# Replacements in a minibinder against a Flavobacteriaceae cAMP-binding domain

The target was a cAMP-binding domain from Flavobacteriaceae, of the kind found in CRP and in regulatory subunits of cAMP-dependent protein kinases.

Target sequence: MPVQYIAQHSRLKEKDKLEIASYFKALDFSNGDLLLKEGAYTKQLFFIQKGFVRSFYRLENGTEKTHWIYTDDDFVTSWYSFFTLEPSFESLQVLGDTSVYSISIADYKKLYKRNEPFRAFMNEYYQQVIAEMDYLSKTFMHMSAKEKYLFLLKTSPKLVREIKLGYLASLLDISQETLSRVRRQV

Starting binder, 92 residues: MRFDDFRDALREKGIPFSFDEATARRILRGFIRELERLRDAAATDPDAFHEAYEVLFKIILLPALFPDLHRPDFTEAIQLFRDVASEYRRRR

Computed backbone of the complex, before any changes:
Amino acid sequence: MPVQYIAQHSRLKEKDKLEIASYFKALDFSNGDLLLKEGAYTKQLFFIQKGFVRSFYRLENGTEKTHWIYTDDDFVTSWYSFFTLEPSFESLQVLGDTSVYSISIADYKKLYKRNEPFRAFMNEYYQQVIAEMDYLSKTFMHMSAKEKYLFLLKTSPKLVREIKLGYLASLLDISQETLSRVRRQV
Amino acid sequence: MRFDDFRDALREKGIPFSFDEATARRILRGFIRELERLRDAAATDPDAFHEAYEVLFKIILLPALFPDLHRPDFTEAIQLFRDVASEYRRRR
């Protein structure tokens, strides 16, 4: 549950826990379900209780480019659509059976404004996401395929263990053949 | 992505990451310059959209962190991304 995850990282009074919990609705999805289709407006923010959500968009040649794969304890939406109120450039797809908690954008804005512990936590969460992206954008271009794989194995072992090879290769920006070879070497 | 595992990886690499509003404004201006370069390259560089999207992802979270962030710069960054995205869609 989102409130339980937040309570692990910040001090929460009981009233704040109850308020946060009251805004989120539990939902279950099956492998391949779309939480958001490219071209649609985002309506919800999701918190992943268990499972995976892939963010992707289509390239000119029709292939899919995986932007990111979210897993347990991640907040996920199309952040572009969420903040700009424009149609999303990306799709969000569930990989494997996945349980989430959902909050509407309107309710998120209310909660963010009203609940200081929630707001403080989300700000720290955003800083961590920015740090991840900044580190990855600066370092992945200099990493070998093996180094990329070992980094992911260290930082997201569940992802490496459970995600189909093709999606993992797309995330690492290497071919499936290269990834297969690298996995065999380790 | 797990906070603790990623944060530990940053410490092992000696990469501190925390910033204030002044740093966020500097970062935003740097991203605007990158997006200008990518917009100018969009007609000829097949990777321009992917690069712009990665930049956009970093920019788009800044208003959540810094609600007083200079809005015209944020709006300019979004428009630059849309220009790259328009060229990408035209080529699809």

The target site included a helical stretch from Asn123 to His142, neighbouring helical residues such as Trp79 and Phe151, and strands and loops bearing Tyr57, His67, Phe89 and Glu90. All structures and binding effects here were a model's predictions, presumably reasonable but never measured.

Each candidate was built on the running best and compared with it. Replaced residues belong to the binder, and their contact partners to the target.

## p.Lys13Ala, p.Tyr53His and p.Phe57Glu

The starting binder had no reliable pose, so Lys13 in helix 1 and Tyr53 and Phe57 in helix 3 had no assignable partners. The candidate ranked lower and was discarded. It also lacked a dependable pose, leaving the loss unexplained.

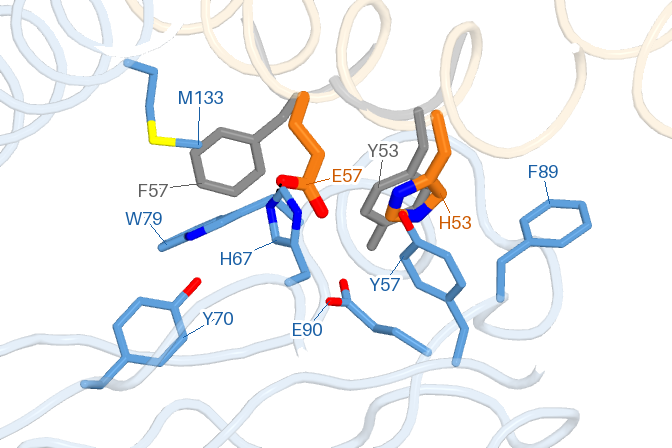
p.Phe57Glu and p.Tyr53His near target His67 and Glu90, with old side chains gray, new ones orange and target residues blue. Dashes in these pictures mark polar contacts in a single prediction; the text goes by what most predictions agree on, which may be fewer bonds.

## p.Leu65Ile and p.Arg82Leu

Leu65 in helix 3 and Arg82 in helix 4 likewise had no defined contacts. The predicted effect was positive, and both replacements were kept. A pose emerged with Ile65 against target Tyr126 and Gln127, while Leu82 grazed Tyr80 and Phe89. The branched isoleucine may have suited that helical surface, although neither change was tested alone.

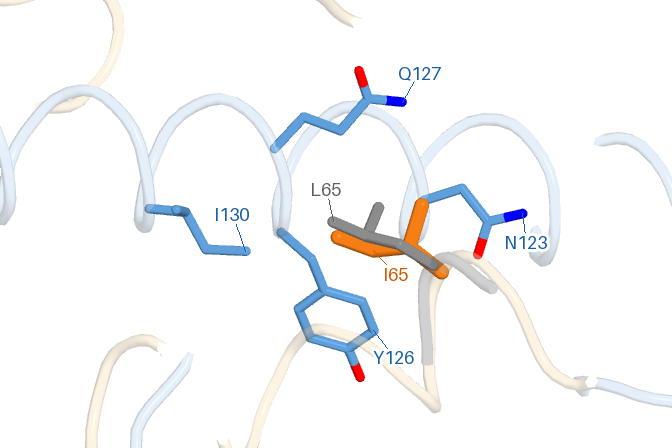
p.Leu65Ile near target Tyr126 and Gln127.

## p.Arg7Leu, p.Asp47Gln, p.Glu54Phe and p.Arg92Gln

Arg7 in helix 1 formed a salt bridge with target Glu124. In helix 3, Asp47 had no steady partner and Glu54 brushed His67 and Ser137, while terminal Arg92 lay against Glu60.

Predicted affinity increased, and all four were carried forward. Phe54 packed against target Trp68, Met133, Leu136, Ser137 and Met141, a largely nonpolar patch that plausibly preferred a ring to a carboxylate. Gln47 hydrogen-bonded to the Met141 backbone, Leu7 met Gln128 and Gln92 met Leu59, so the credit could not be divided.

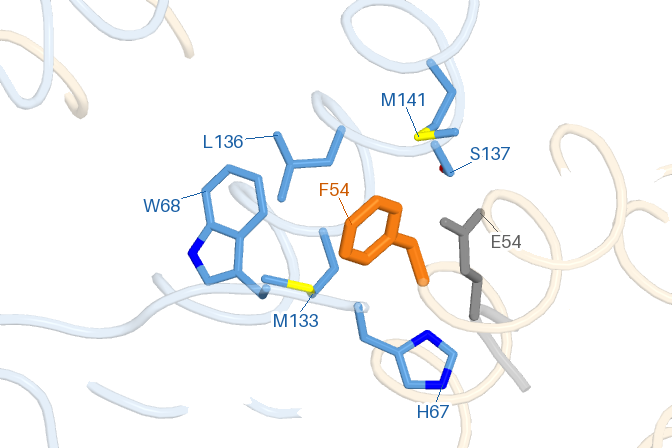
p.Glu54Phe among target Trp68, Met133, Leu136 and Met141.

## p.Phe17Val and p.Leu82Lys

Loop residue Phe17 lightly touched target Gln127 and Ala131, and Leu82 rested on Tyr80. The pair gave a predicted gain and was retained. Val17 remained marginal, but Lys82 formed a salt bridge with target Glu86. Charge pairing may have helped, although the starting binder had lacked a reliable pose even with arginine here.

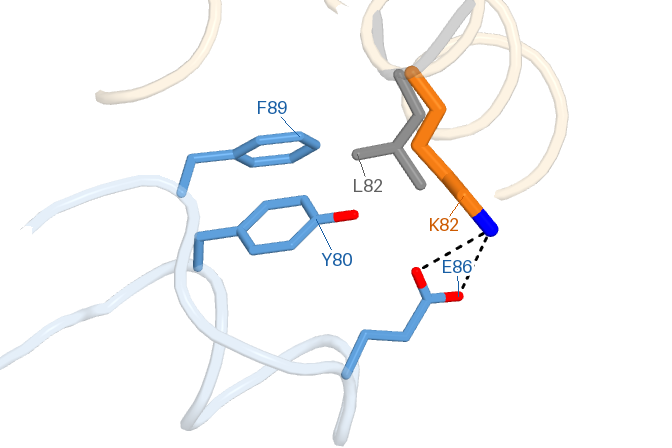
p.Leu82Lys near target Tyr80 and Glu86.

## p.Phe54Leu, p.Leu62Ala and p.Phe81Tyr

Phe54 occupied its nonpolar patch, Leu62 in helix 3 touched target Ile130, and Phe81 in helix 4 touched Phe89. This combination ranked lower and was dropped. Leu54 no longer reached Trp68 or Met133, Ala62 hardly reached Ile130, and Tyr81 kept Phe89. Reduced packing from the two smaller side chains together was a possible cause.

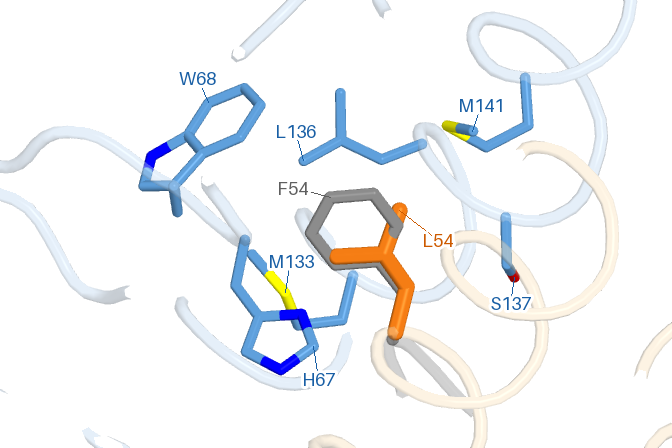
p.Phe54Leu near target Met133, Leu136 and Met141.

## p.Tyr53Leu and p.Leu56Arg

Tyr53 packed against target His67 and hydrogen-bonded to Glu90, while Leu56, one turn along, lay on Tyr80. The changes were predicted to be severely damaging and were rejected. No reliable pose remained. Leucine could not supply the hydrogen bond, and arginine put charge at a nonpolar contact; either might have been responsible.

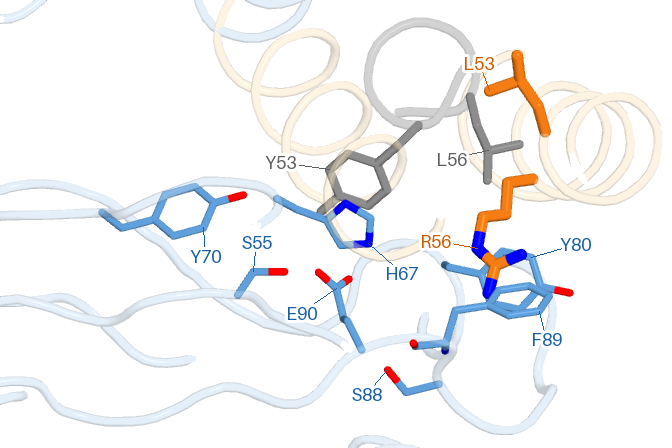
p.Tyr53Leu and p.Leu56Arg, with the binders superimposed, near target His67, Tyr80 and Glu90.

## p.Phe57Glu

Phe57 packed against target Trp79 and Met133. Its replacement was predicted to be advantageous, giving a new running best. Glu57 kept Met133 and hydrogen-bonded to His67, a bond that apparently outweighed the lost ring and the like charge of nearby Glu90. The same replacement had been in the first, lower-ranked candidate, so its company and background seemed to matter.

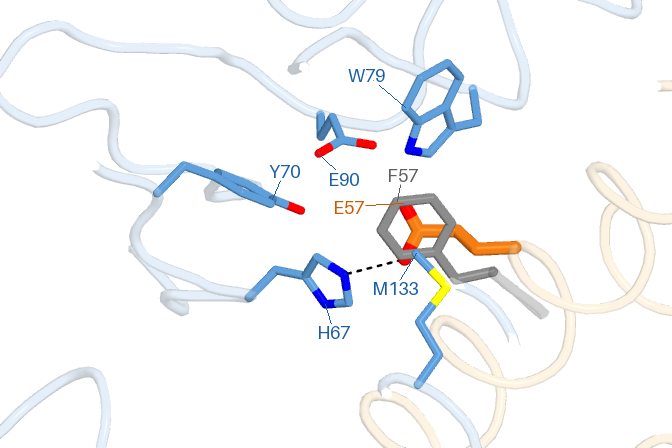
p.Phe57Glu near target His67, Trp79, Glu90 and Met133.

## p.His50Gln and p.Leu62Met

His50 in helix 3 hydrogen-bonded to target His67 and packed against Met141, and Leu62 touched Ile130. The predicted effect was neutral, so the running best stood. Gln50 bonded to Lys65 and the backbone of Thr66 and His67, while Met62 kept Ile130. Each probably filled much the same role as its predecessor.

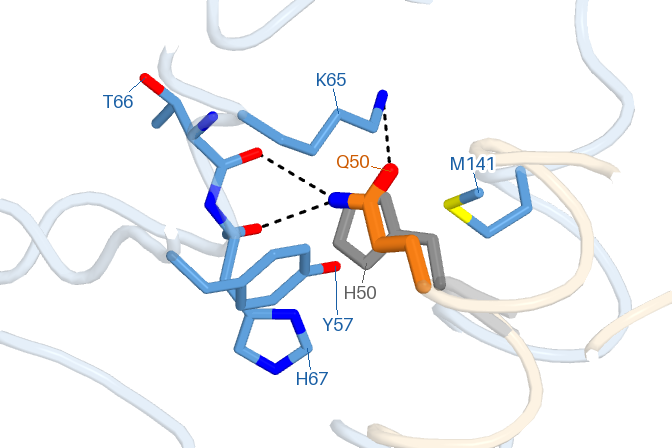
p.His50Gln near target Lys65, Thr66, His67 and Met141.

## p.Lys58Arg

Lys58 in helix 3 lay along target Ile130 and Met133 and formed a salt bridge with Asp134, close to the positive Lys138. Predicted affinity decreased, and lysine stayed. Arg58 preserved these contacts and added a hydrogen bond to Ser137, so local interactions did not explain the loss. Elsewhere, binder His50 lost its bond to the target His67 backbone.

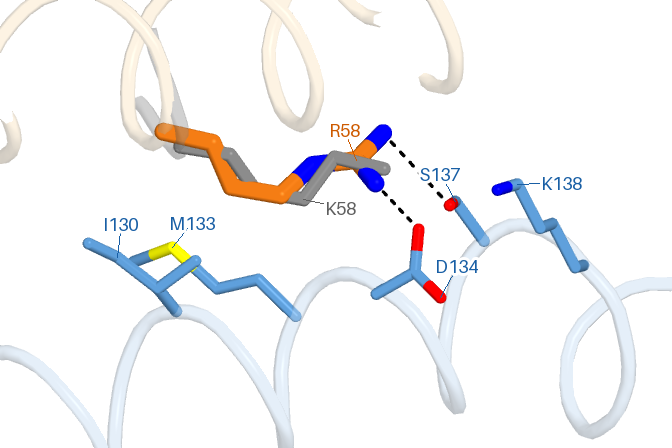
p.Lys58Arg near target Asp134, Ser137 and Lys138.

## p.Ser18Ala and p.Tyr53Asn

Loop residue Ser18 skimmed target Gln127, whereas Tyr53 packed against His67 and Phe89 and bonded to Glu90. The result was a predicted loss, and neither was kept. Ala18 changed little, but Asn53 retained only His67. Asparagine was probably too short to span this part of the site.

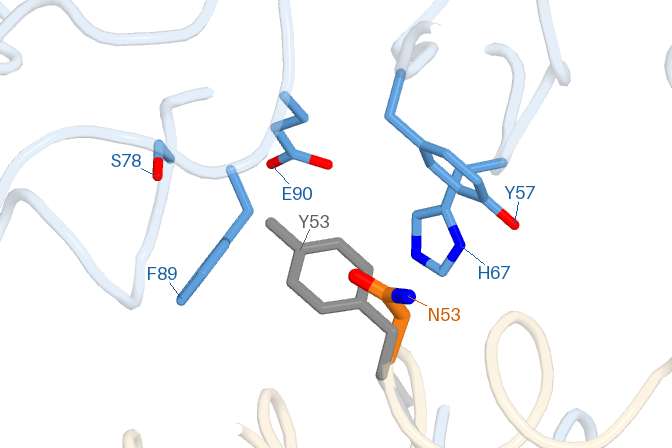
p.Tyr53Asn near target His67, Phe89 and Glu90.

## p.Leu10Pro and p.Phe54Leu

Leu10 in helix 1 touched target Ala131, Glu132 and Tyr135, and Phe54 reached from His67 to Met141. The pair was predicted to be tolerated, without displacing the running best. Pro10 had no steady partner and Leu54 kept only Ser137. New contacts, including binder Arg11 against target Tyr135, may have compensated; the phenyl ring was evidently not indispensable.

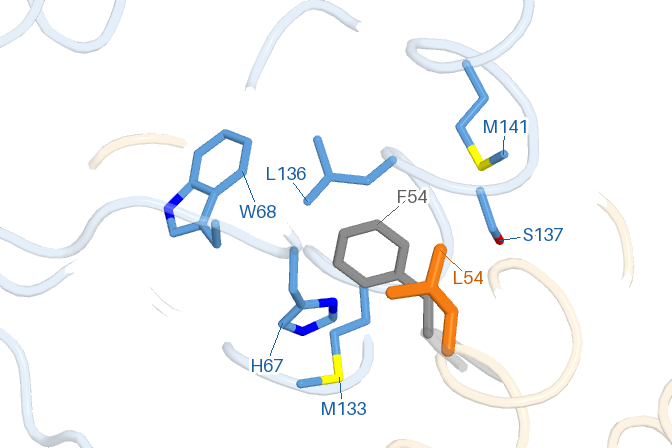
p.Phe54Leu near target His67, Ser137 and Met141.

## p.Ala9Trp and p.Phe54Leu

Ala9 in helix 1 only just reached target Tyr135 and Phe151, while Phe54 held its usual patch. The candidate ranked lower and was set aside. Trp9 bonded to Tyr135 and packed against Phe151, Lys154 and Thr155, and Leu54 kept Leu136 and Ser137. Binder Lys13 and Ile15 lost contacts, suggesting that the bulky indole may have displaced its neighbours.

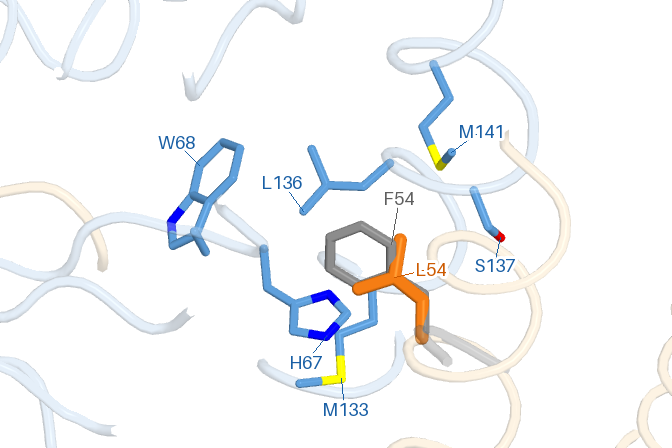
p.Phe54Leu near target Met133, Leu136 and Ser137.

## p.Phe3Arg

Phe3 in helix 1 touched target Tyr5, His9, Tyr125 and Gln128. Predicted affinity was essentially unchanged, and phenylalanine remained. Arg3 hydrogen-bonded to Gln128 and formed a salt bridge with Glu132, apparently an even exchange of aromatic packing for polar interactions.

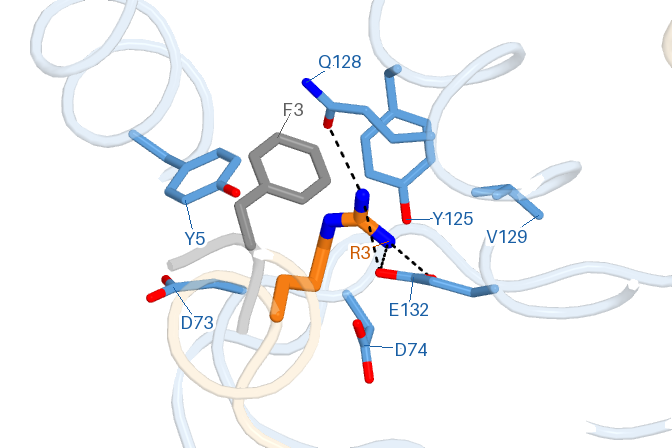
p.Phe3Arg near target Tyr5, Tyr125, Gln128 and Glu132.

## p.Phe6Tyr, p.Phe19Trp and p.Ala64Asp

Phe6 in helix 1 packed against target Glu132, Tyr135, Leu136 and Phe151. Loop residue Phe19 touched Ile130 and bonded through its backbone to Gln127. Ala64 in helix 3 sat against Phe83 and Tyr126, its backbone bonded to Tyr112.

The predicted effect was strongly negative, and all three were discarded. Tyr6 merely brushed Tyr135, and Trp19 lost Gln127. Asp64 kept its contacts but placed a charge among aromatic rings, probably at a cost in desolvation. Any of these could have contributed.

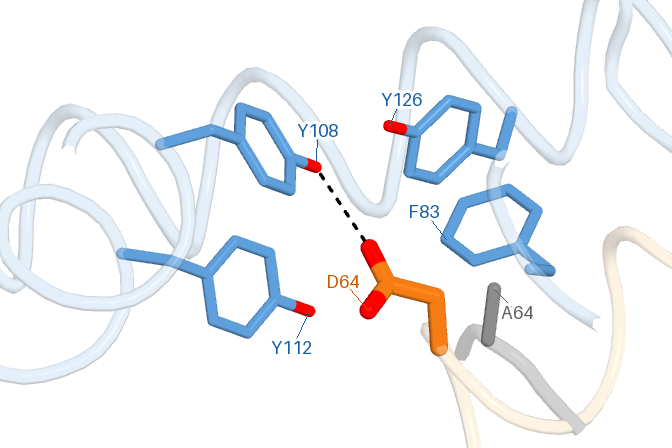
p.Ala64Asp near target Phe83, Tyr112 and Tyr126.

## p.Asp5Val, p.Ala9Leu and p.Tyr53His

Asp5 in helix 1 touched target Thr155, Ala9 grazed Tyr135 and Phe151, and Tyr53 bonded to Glu90. This candidate ranked higher and became the running best. Val5 added Lys154, and Leu9 packed against both rings, perhaps fitting where tryptophan had been too large. His53 kept Phe89 and bonded to both His67 and Glu90. Histidine had also appeared in the first candidate, however, and its own contribution was never isolated.

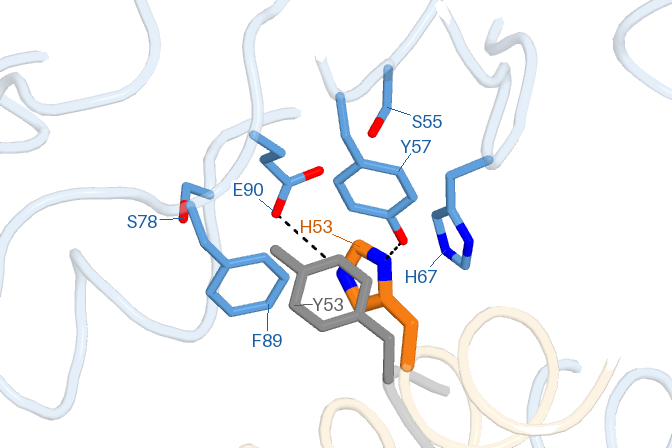
p.Tyr53His near target His67, Phe89 and Glu90.

## p.Leu10Ala and p.Tyr88Trp

Leu10 lay against target Ala131, Glu132 and Tyr135, and Tyr88 in helix 4 against Leu59. A predicted gain followed, and both were adopted. Trp88 kept Leu59, while Ala10 had no steady contact. The binder's amino terminus gained partners: Met1 packed against target Phe151 and Thr155, and Arg2 bonded backbone to backbone with Thr155. A smaller residue 10 may have let this end settle differently.

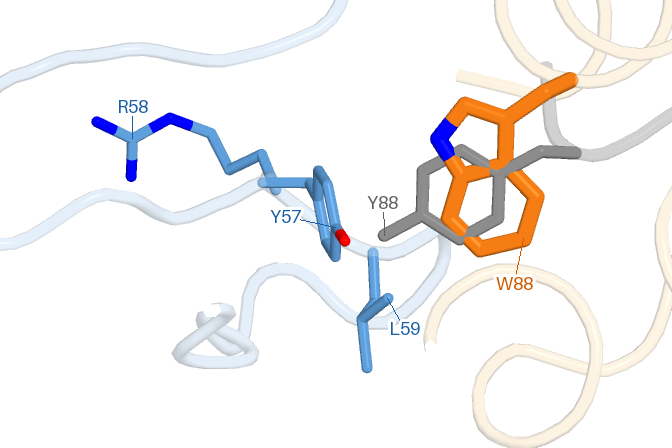
p.Tyr88Trp, with the binders superimposed, near target Tyr57, Arg58 and Leu59.

## p.Ile60Phe

Ile60 in helix 3 packed against target Trp79 and Phe83. Predicted affinity decreased, so isoleucine was retained. Phe60 touched Tyr80 and Thr84 instead, suggesting that the ring did not fit the space isoleucine had filled.

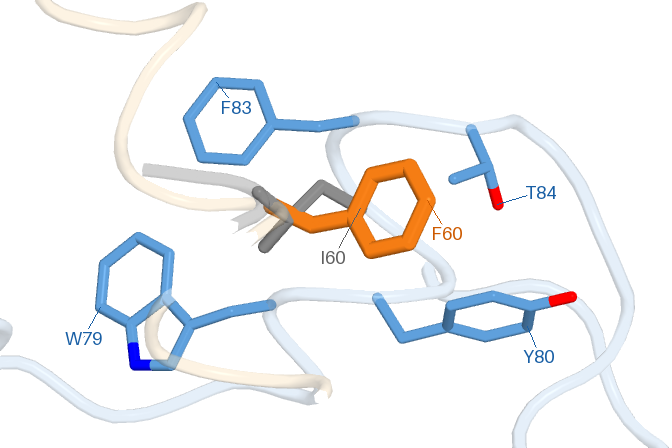
p.Ile60Phe near target Trp79, Tyr80, Phe83 and Thr84.

## p.Phe6His, p.Leu9Phe, p.Gln47His and p.Leu62Lys

Phe6 touched target Ala131, Glu132 and Tyr135, and Leu9 touched Tyr135 and Phe151. Gln47 bonded to Lys65 and packed against Met141, while Leu62 met Ile130.

The candidate ranked far lower and was rejected. His6 shifted to Tyr135 and Phe151, Phe9 lost Phe151, and His47 bonded to Asp173 instead. Lys62 brought a charge beside Ile130, and binder Met1 lost its hold on Phe151 and Thr155. Disturbed packing around helix 1 was one plausible cause among several.

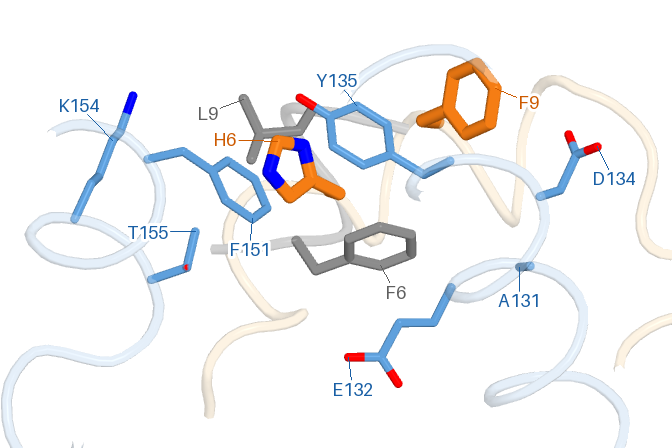
p.Phe6His and p.Leu9Phe near target Tyr135 and Phe151.

## The resulting design

The best design overall was the candidate that introduced p.Leu10Ala and p.Tyr88Trp. It ranked far above the start and had a confidently predicted interface.

Final sequence: MRFDVFLDLAREKGIPVSFDEATARRILRGFIRELERLRDAAATDPQAFHEAHFVLEKIILLPAIFPDLHRPDFTEAIQLFKDVASEWRRRQ

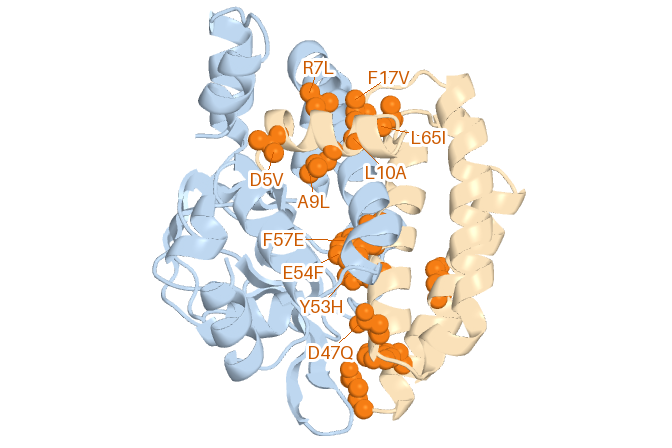
The final complex, with the target pale blue, the binder pale orange and side chains differing from the start as orange spheres.

## What the predictions favored

Binder helix 3 carried the centre of the interface. The predictions favored aliphatic Leu56, Ile60, Leu61 and Ile65 and small Ala64 against the aromatic surface of target Trp79, Tyr80, Phe83 and Tyr126. They leaned toward Phe54 against Met133, Leu136 and Met141, although leucine was tolerated once, and toward leucine or methionine at position 62 beside Ile130.

Polar partners suited target His67 and Glu90: histidine or glutamine at binder position 50, a hydrogen-bonding ring at 53 and glutamate at 57. Binder Lys58 and Lys82 paired with target Asp134 and Glu86. Along helix 1, the favored arrangement put Phe6 and Leu9 against target Tyr135, with a small residue at 10 and the amino terminus beside Thr155.

The clearest substitutions to avoid, each predicted to be damaging alone, were arginine at 58 and phenylalanine at 60. Evidence from combined replacements also argued against charge at 56, 62 or 64, leucine or asparagine at 53, polar rings at 6 and bulky aromatics at 9.